# Fitting an Antibody Fv to a Denitrovibrio Acylphosphatase

A valine in one strand of Denitrovibrio acylphosphatase offered an antibody two kinds of contact: a backbone to pair with and a nonpolar side chain to lean against. Mutations in an Fv directed at this site were tested in steps, each against the running best. All structures and effects came from computation, not experiment.

Target: MNRLHAVVYGRVQGVGYRAVVQKRAATLGVCGYVRNMPDGTVEIVAEGTEQVLIDLIDIANEGSGWCSVEKIDVAYSAAEGNLEDFSIAY

Starting Fv: VH: QVQLQQSGPGLVKPSQTLSLTCGISGDSISKFGHSWNWLRQSPSRGLEWLGRTLYTGRWRNDYAVSMKSRITINPDTSRNQFSLQLNSVTPEDTAVYYCARFTLTYIGGKLIYKGVWGRGTLVTVSS VL: QSVLTQPPSASGTPGQRVTISCSGSSSNIGGFSVNWYQQVPGKPPKLLIYYNGKRASGVSDRFSGSKSGTSASLAISGLQSEDEADYYCEAWDSSLKAEVFGGGTKLTVL

This is the structural model for those sequences.
């Protein structure tokens, strides 16, 4: 199991993006969170199997009709096992 | 265009510390999600990944379990470089050492994985 | 000894198809994607394939990769003399908490 770190660029704040991601990510059974960053990007942190994390990146790119995702920078680190059920963080 | 320039001594005595530096041009070491890696290659052991450092809001390090007791990888943001220290070396640590940046970006509906490697530095551990 | 097992050599004639196998375990290939690298003598490895079968930028469609269970395969179709190189498979290993490599396969074009 790996730890996913992602930064989502685009029109992704103030458009319901985090709620859509959280709702869909909950069906994957991942632990982690999604939150707004001061620079206008959205951060996603999650732990899961590799395929589940790939599915999460696809969810993050799909967003909703009000969102515009330009790119997602992705990094992996070793799992730490300290994340809870996927939620919106503030 | 990102380039990696390695530096450090090519000869190290047994029991001493191997120290190498990887300078980065064309990008920032502090860029989110870029993974900064050390690897090595020898005829007897082949390619080995030693560890990485990366910035995700804070600096994180992952070291191969086999190396964990001897290895330190440090970013130096002021010089835009990262280093390898490997303590208590033996002749089995003789290898070509590489630094590498790995990136993963989801763009245009695709996951794109890229690697940029330094040229390599032969380090011989011998009395 | 390498964690992932590759044949030490492979050969073919121009125009042929060659495959290079990579055998691992449930802690690596079984749970994680496979990358493939090409290495010409005196140079660092060059990424060919990532995520089992995706070609890196600038890599010919003559190269393809696949994975089944705990094994992976690199195929090179329409073999050319410039394909003569060493080829390595790679995957994350959750037990070792490391990227692990195969021992390499030296490809000779006859």
């Amino acid at each position: 199991m790996n730890r996913l770190h992602a930064v989502v660029y685009g029109r992704v704040q103030g458009v319901g993006y985090r709620a859509v991601v959280q709702k869909r990510a909950a069906t994957l059974g991942v632990c982690g969170y999604v939150r707004n960053m001061p620079d206008g990007t959205v951060e996603i942190v999650a732990e899961g199997t590799e395929q589940v994390l790939i599915d999460l990146i696809d969810i993050a790119n799909e967003g909703s009709g009000w969102c515009s995702v330009e790119k997602i920078d992705v990094a992996y680190s070793a799992a730490e096992g300290n994340l809870e059920d996927f939620s919106i963080a503030y | 265009q990102v380039q990696l320039q390695q530096s450090g001594p090519g000869l190290v005595k047994p029991s001493q510390t191997l120290s190498l530096t990887c300078g980065i041009s064309g990008d920032s070491i502090s860029k989110f999600g870029h993974s900064w890696n050390w690897l090595r290659q020898s005829p007897s052991r082949g390619l080995e990944w030693l560890g990485r450092t990366l910035y995700t809001g804070r600096w994180r390090n992952d070291y191969a379990v086999s190396m964990k007791s001897r290895i330190t990888i440090n970013p130096d943001t002021s010089r835009n470089q990262f280093s390898l220290q490997l303590n208590s070396v033996t002749p089995e640590d003789t290898a070509v050492y590489y630094c590498a940046r790995f990136t993963l970006t989801y763009i245009g509906g695709k996951l794109i994985y890229k690697g940029v490697w330094g040229r390599g530095t032969l380090v011989t551990v011998s009395s | 000894q390498s964690v992932l097992t590759q044949p030490p050599s492979a050969s073919g004639t121009p125009g042929q198809r060659v495959t290079i196998s990579c055998s691992g375990s449930s802690s690596n290939i079984g749970g994680f994607s496979v990358n493939w690298y090409q290495q010409v003598p005196g140079k660092p490895p060059k990424l060919l394939i990532y995520y089992n079968g995706k070609r890196a930028s600038g890599v010919s469609d003559r190269f393809s990769g696949s994975k089944s269970g705990t094994s992976a395969s690199l195929a090179i179709s329409g073999l050319q003399s410039e394909d003569e190189a060493d080829y390595y498979c790679e995957a994350w290993d959750s037990s070792l908490k490391a990227e692990v490599f195969g021992g390499g396969t030296k490809l000779t074009v006859l």

Numbering is sequential along each chain rather than by an antibody scheme. Antibody residues are labelled heavy or light; all others belong to the target.

Initially, CDR-H3 paired its backbone with Ile72 and Val74, while CDR-H1 and CDR-H2 flanked His5. The light chain met Asn2 and the helical residues Glu50 and Ile54.

## Step 1

Adopting heavy R52I with light Y51A was predicted to hold the target far more weakly. Heavy Arg52 had grazed Tyr76 through Ala78, and light Tyr51, in CDR-L2, had covered Ile54. Both mutations removed bulk, but the variant could not be placed reliably, leaving the cause uncertain.

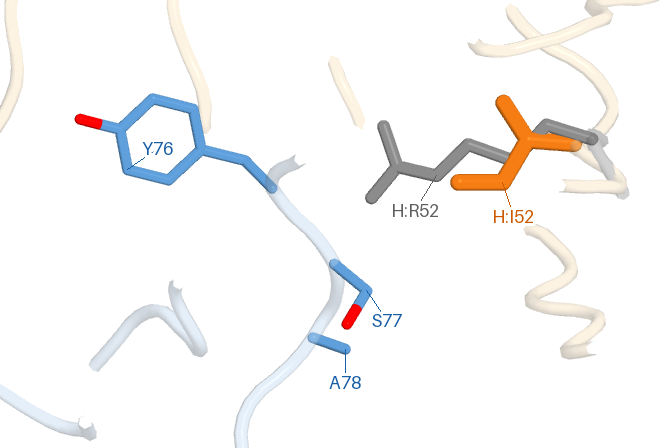
Heavy R52I, with the old side chain gray, the new one orange, and target Tyr76, Ser77 and Ala78 blue. Throughout, dashed lines are the polar contacts of just the one model drawn; some don't hold up in repeat predictions, and the text doesn't count them.

## Step 2

Heavy R52G/T56S/T105L was expected to be highly detrimental to binding. Heavy Thr56 in CDR-H2 had rested on His5, and heavy Thr105 in CDR-H3 on Lys71. Again no dependable structure emerged. Both steps had removed heavy Arg52, suggesting a supporting role without isolating it.

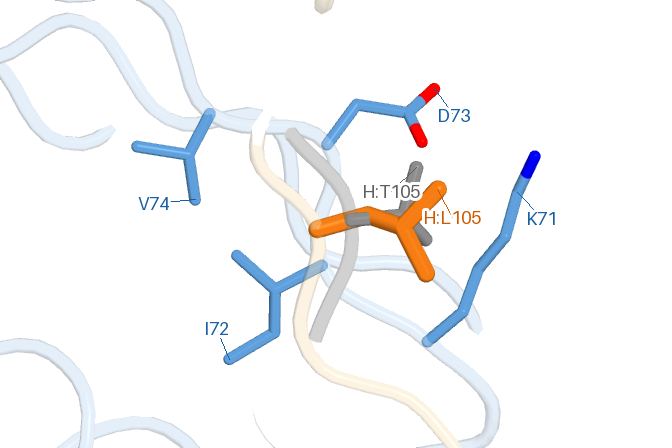
Heavy T105L beside target Lys71 through Val74.

## Step 3

With heavy T56R/R60Y/I107V, the modelled Fv bound far more loosely. Heavy Arg60 had formed a salt bridge with Glu80, which tyrosine cannot reproduce, and heavy Ile107 had touched Lys71. Heavy Arg56 might also have crowded His5, although the new arrangement was too uncertain to tell.

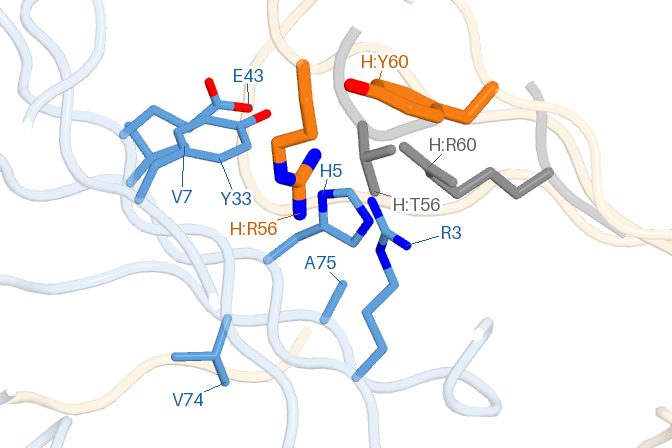
Heavy T56R/R60Y near target Arg3, His5, Val7 and Ala75.

## Step 4

For the heavy T56N/L104A/Y106L variant, computed binding was far worse. Heavy Leu104 had lain against Val74 and Tyr76, while heavy Tyr106 had contacted Ile57, Asn61 and Ile72 and hydrogen-bonded to Asp58. Shrinking both plausibly undermined CDR-H3, but no trustworthy complex was available to check this.

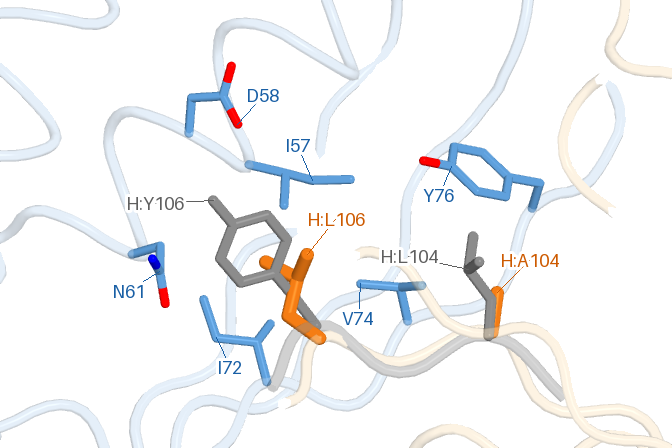
Heavy L104A/Y106L among target Ile57, Asp58, Asn61, Ile72, Val74 and Tyr76.

## Step 5

Heavy T56P with light F32E made predicted binding much weaker. Light Phe32, in CDR-L1, had rested against Glu50. Its replacement hydrogen-bonded to Asn2 but brought two negative charges together, a likely penalty. The proline kept the His5 contact, though it may have strained its loop.

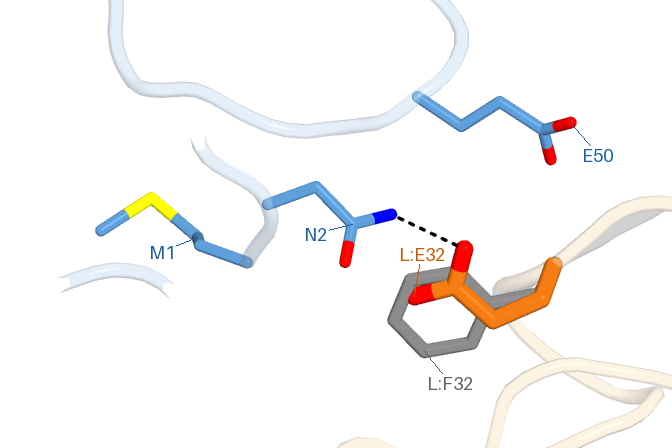
Light F32E near target Met1, Asn2 and Glu50.

## Step 6

Had heavy R60Q/T105S and light G31R been adopted, a far weaker hold was expected. Neutral heavy Gln60 lost the Glu80 salt bridge, and heavy Asp62, in the framework, lost its bond to the Ala78 backbone. New hydrogen bonds, including one from heavy Ser105 to Asp73, apparently could not compensate. Light Arg31 only skimmed the surface.

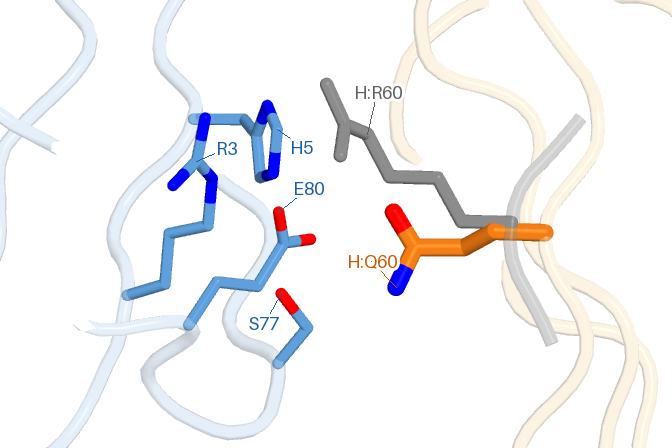
Heavy R60Q with target Arg3, His5, Ser77 and Glu80.

## Step 7

Heavy L54F/L104R was predicted to be detrimental relative to the running best. Heavy Phe54 reached Ala75 from CDR-H2. Heavy Arg104 preserved backbone pairing with Val74 but gave up packing against Val74 and Tyr76, a patch probably ill suited to a charge. Heavy Tyr106 also lost Asp58 and Asn61.

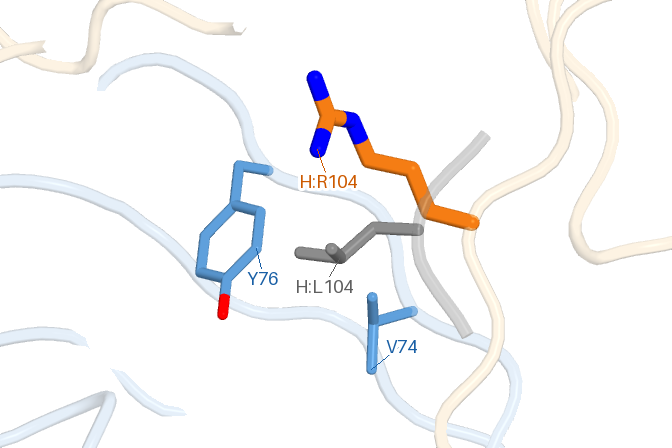
Heavy L104R beside target Val74 and Tyr76.

## Step 8

As for heavy L104I/L111Y, the Fv was computed to bind more loosely. Heavy Ile104 kept the leucine's contacts. Further along CDR-H3, heavy Tyr111 retained Ile57, reached Val74 and hydrogen-bonded to Tyr76. Apart from the loss of heavy Asp62's bond to Ala78, the contacts offered little explanation.

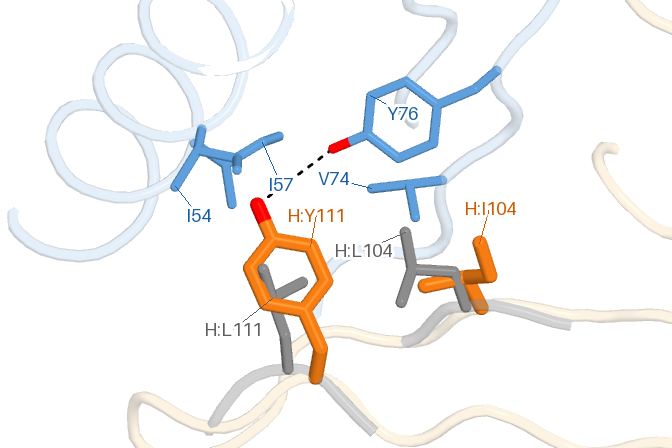
Heavy L104I/L111Y with target Ile54, Ile57, Val74 and Tyr76.

## Step 9

For heavy T56A/T105H with light G31A, predicted binding was about the same. Heavy Ala56 still met His5, and light Ala31 stayed peripheral. Heavy His105 let go of Lys71, while heavy Phe32 gained Ala75, perhaps an even trade. The starting Fv remained the running best.

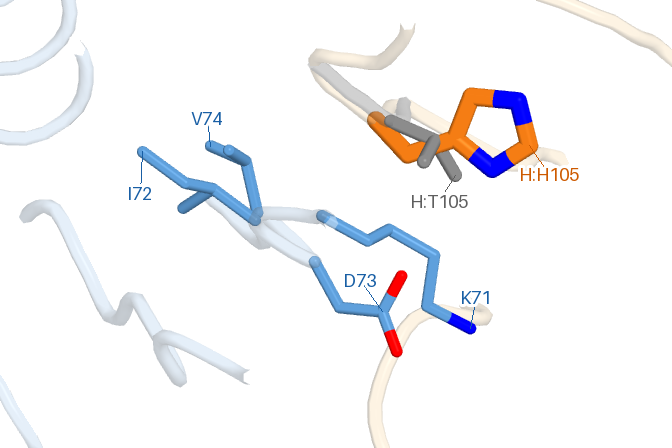
Heavy T105H alongside target Lys71 through Val74.

## Step 10

Heavy F32L/R60A with light S33R made modelled binding weaker. In CDR-H1, the ring of heavy Phe32 had spanned His5, Ala6 and Val7, whereas leucine reached only Val7. Heavy Ala60 forfeited the Glu80 salt bridge. Light Arg33 kept a backbone bond to Glu50 but lost the serine's other hydrogen bond, forming no salt bridge despite its complementary charge.

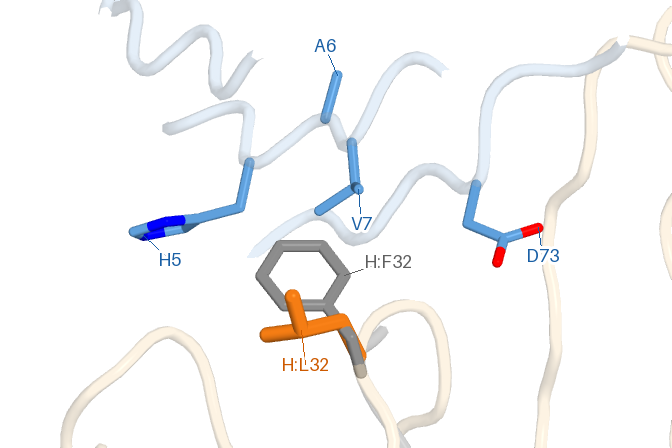
Heavy F32L near target His5, Ala6, Val7 and Asp73.

## Step 11

Adopting heavy G57F/G108R was predicted to hold the target more tightly. Neither glycine had made a lasting contact. Heavy Phe57 now extended from CDR-H2 onto Val7, Met37 and Glu43, while heavy Arg108 in CDR-H3 found no steady partner. Burial of additional, largely nonpolar surface was the likeliest reason, although the mutations were not tested separately. Both entered the running best.

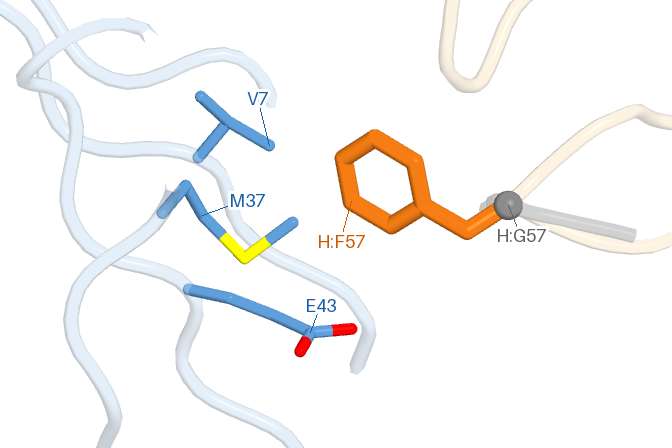
Heavy G57F with target Val7, Met37 and Glu43.

## Step 12

Heavy R58Y/L104N/G115A was expected to benefit binding, and was carried forward. Heavy Tyr58 replaced a salt bridge to Glu80 with a hydrogen bond. Heavy Asn104 held Val74 but released Tyr76, and heavy Ala115 in CDR-H3 stayed off the target.

These local changes did not obviously explain the gain. However, heavy Arg52 bonded to the Tyr76 backbone and heavy Leu54 met Ala75, so the Fv may have settled more favorably along the strand despite losing some contacts elsewhere.

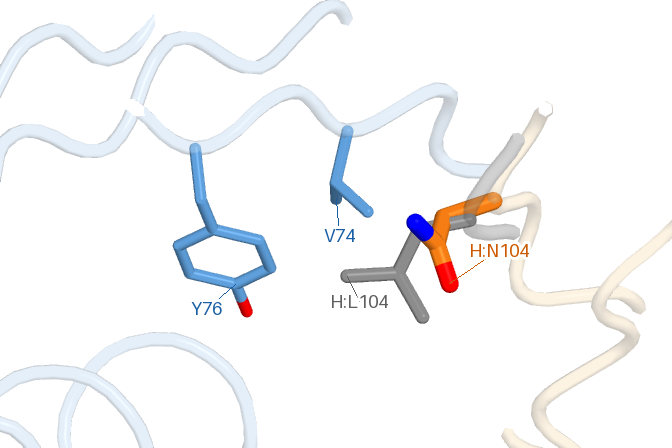
Heavy L104N beside target Val74 and Tyr76.

## Step 13

With heavy T56I/R60K/L111H, the modelled Fv bound more tightly and became the running best. Heavy Ile56 kept the packing against His5 without the hydrogen bond that threonine had by then formed. Heavy Lys60 preserved the arginine's bonds to Ser77, Ala78 and Glu80 and added packing against Glu80. Heavy Asp62 engaged Ser77 and Ala78, possibly helped by the slimmer lysine nearby. Heavy position 111 had no stable contact before or after.

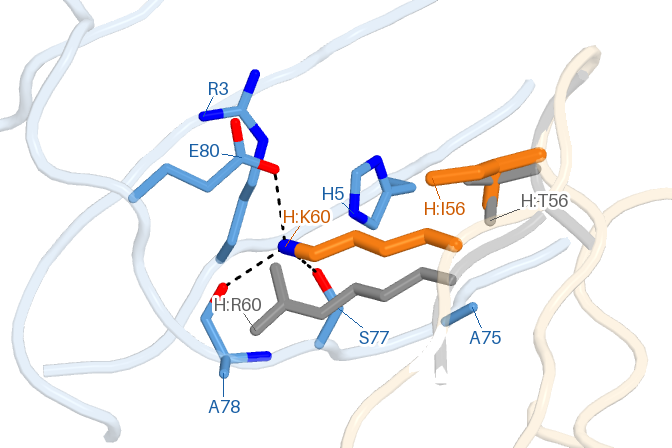
Heavy T56I/R60K near target Arg3, His5, Ser77, Ala78 and Glu80.

## Step 14

For the heavy L54G/T105V/R108N variant, computed binding was far worse. Heavy Gly54 lost Ala75, and heavy Val105 lost Lys71. Heavy Arg108 had by now paired its backbone with Glu70, a contact absent with asparagine. Heavy Arg52 also released Tyr76, suggesting a loosening along the whole strand.

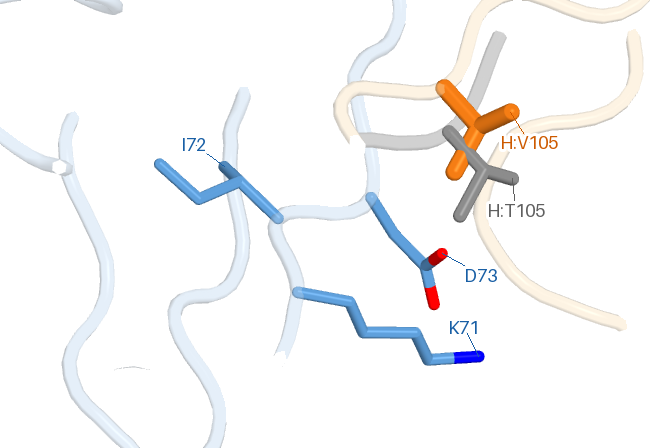
Heavy T105V with target Lys71, Ile72 and Asp73.

## Step 15

Heavy L54I/N104Y with light K97N made predicted binding weaker. Heavy Tyr104 touched Tyr76 but no longer paired with Val74, and CDR-H3 also lost contacts at Glu70 and Lys71. The large ring may have displaced the loop. Heavy Ile54 drew back from Ala75, while light Asn97 in CDR-L3 merely brushed Ala78.

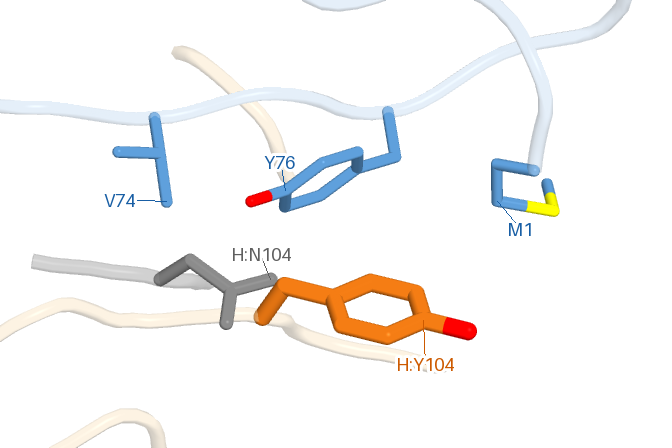
Heavy N104Y near target Met1, Val74 and Tyr76.

## Step 16

Had heavy Y58A/N104L/T105F been adopted, a much weaker hold was expected. Heavy Leu104 recovered Tyr76 and heavy Phe105 retained Lys71, so those contacts did not explain the drop. Heavy Ala58 lost only glancing contacts, but nearby heavy Lys60 shed its hydrogen bonds to Ser77 and Ala78. The tyrosine may have helped position that lysine.

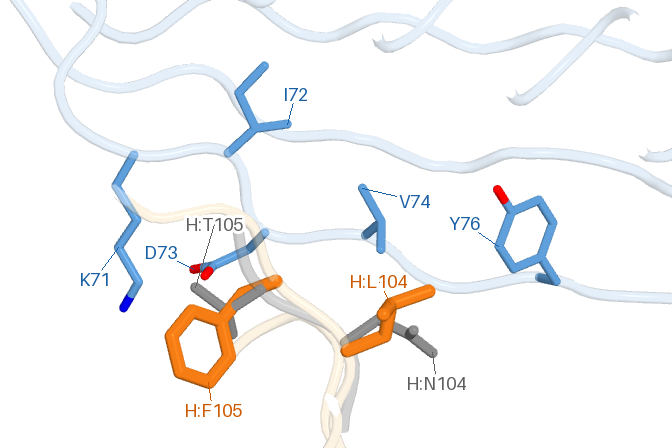
Heavy N104L/T105F alongside target Lys71 through Val74 and Tyr76.

## Step 17

Heavy F57R/K60R with light W92Y was predicted to be roughly neutral, and was not retained. Heavy Arg57 kept Met37 but lost Val7, and heavy Arg60 maintained the Glu80 salt bridge. Light Tyr92 in CDR-L3 lacked the tryptophan's bond to Asn2, and heavy Asp62 disengaged. The contacts did not reveal why these losses cost so little.

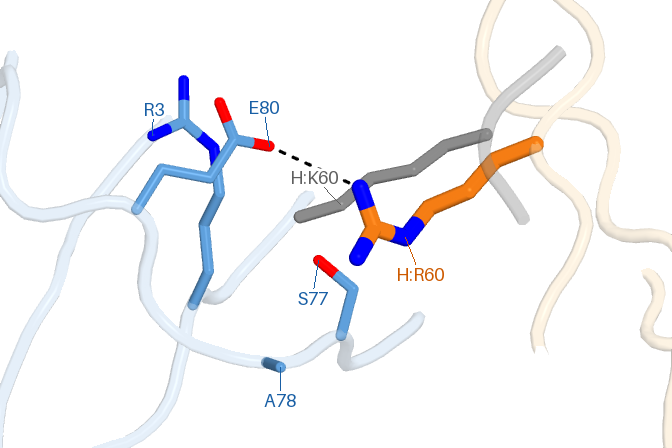
Heavy K60R with target Arg3, Ser77, Ala78 and Glu80.

## The resulting Fv

The overall best came from step 13 and carried heavy T56I/G57F/R58Y/R60K/L104N/G108R/L111H/G115A with an unchanged light chain. Its interface was modelled confidently, and its predicted binding was far better than that of the starting Fv.

Final Fv: VH: QVQLQQSGPGLVKPSQTLSLTCGISGDSISKFGHSWNWLRQSPSRGLEWLGRTLYIFYWKNDYAVSMKSRITINPDTSRNQFSLQLNSVTPEDTAVYYCARFTNTYIRGKHIYKAVWGRGTLVTVSS VL: QSVLTQPPSASGTPGQRVTISCSGSSSNIGGFSVNWYQQVPGKPPKLLIYYNGKRASGVSDRFSGSKSGTSASLAISGLQSEDEADYYCEAWDSSLKAEVFGGGTKLTVL

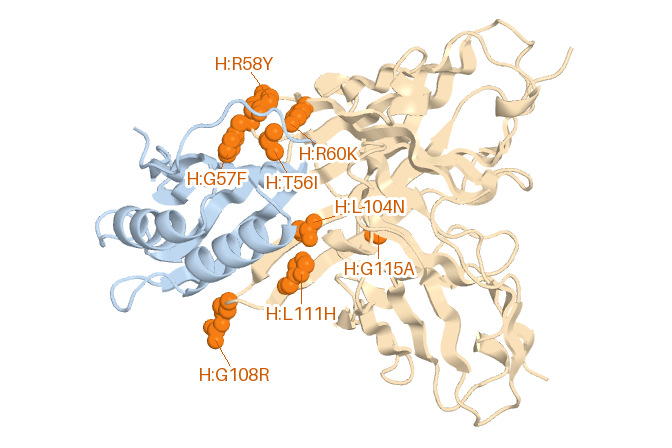
The final complex, with the target pale blue, the Fv pale orange and side chains that differ from the start as orange spheres.

## What the target asked of a binder

The predictions favored a CDR-H3 that paired its backbone with Glu70, Ile72 and Val74 through heavy positions 108, 106 and 104. The best design used arginine, tyrosine and a compact asparagine there, with the tyrosine ring also reaching the helix at Ile57 and Asn61.

They also favored nonpolar cover over His5, Val7, Met37 and Ala75, supplied by heavy Phe32, Ile56, Phe57 and Leu54. Opposite Glu80, lysine or arginine suited heavy position 60 despite the nearby Arg3. Heavy Arg52 and Asp62 added hydrogen bonds to the target backbone, while light Phe32, Ser33 and Tyr51 provided aromatic packing and hydrogen bonds at Glu50 and Ile54.

Because every step combined mutations, individual preferences remained inferences. With that caution, the predictions argued against replacing heavy Arg52, shrinking heavy Phe32 or Tyr106, removing the charge at heavy position 60, placing arginine or tyrosine at heavy position 104, or setting an acidic side chain beside Glu50.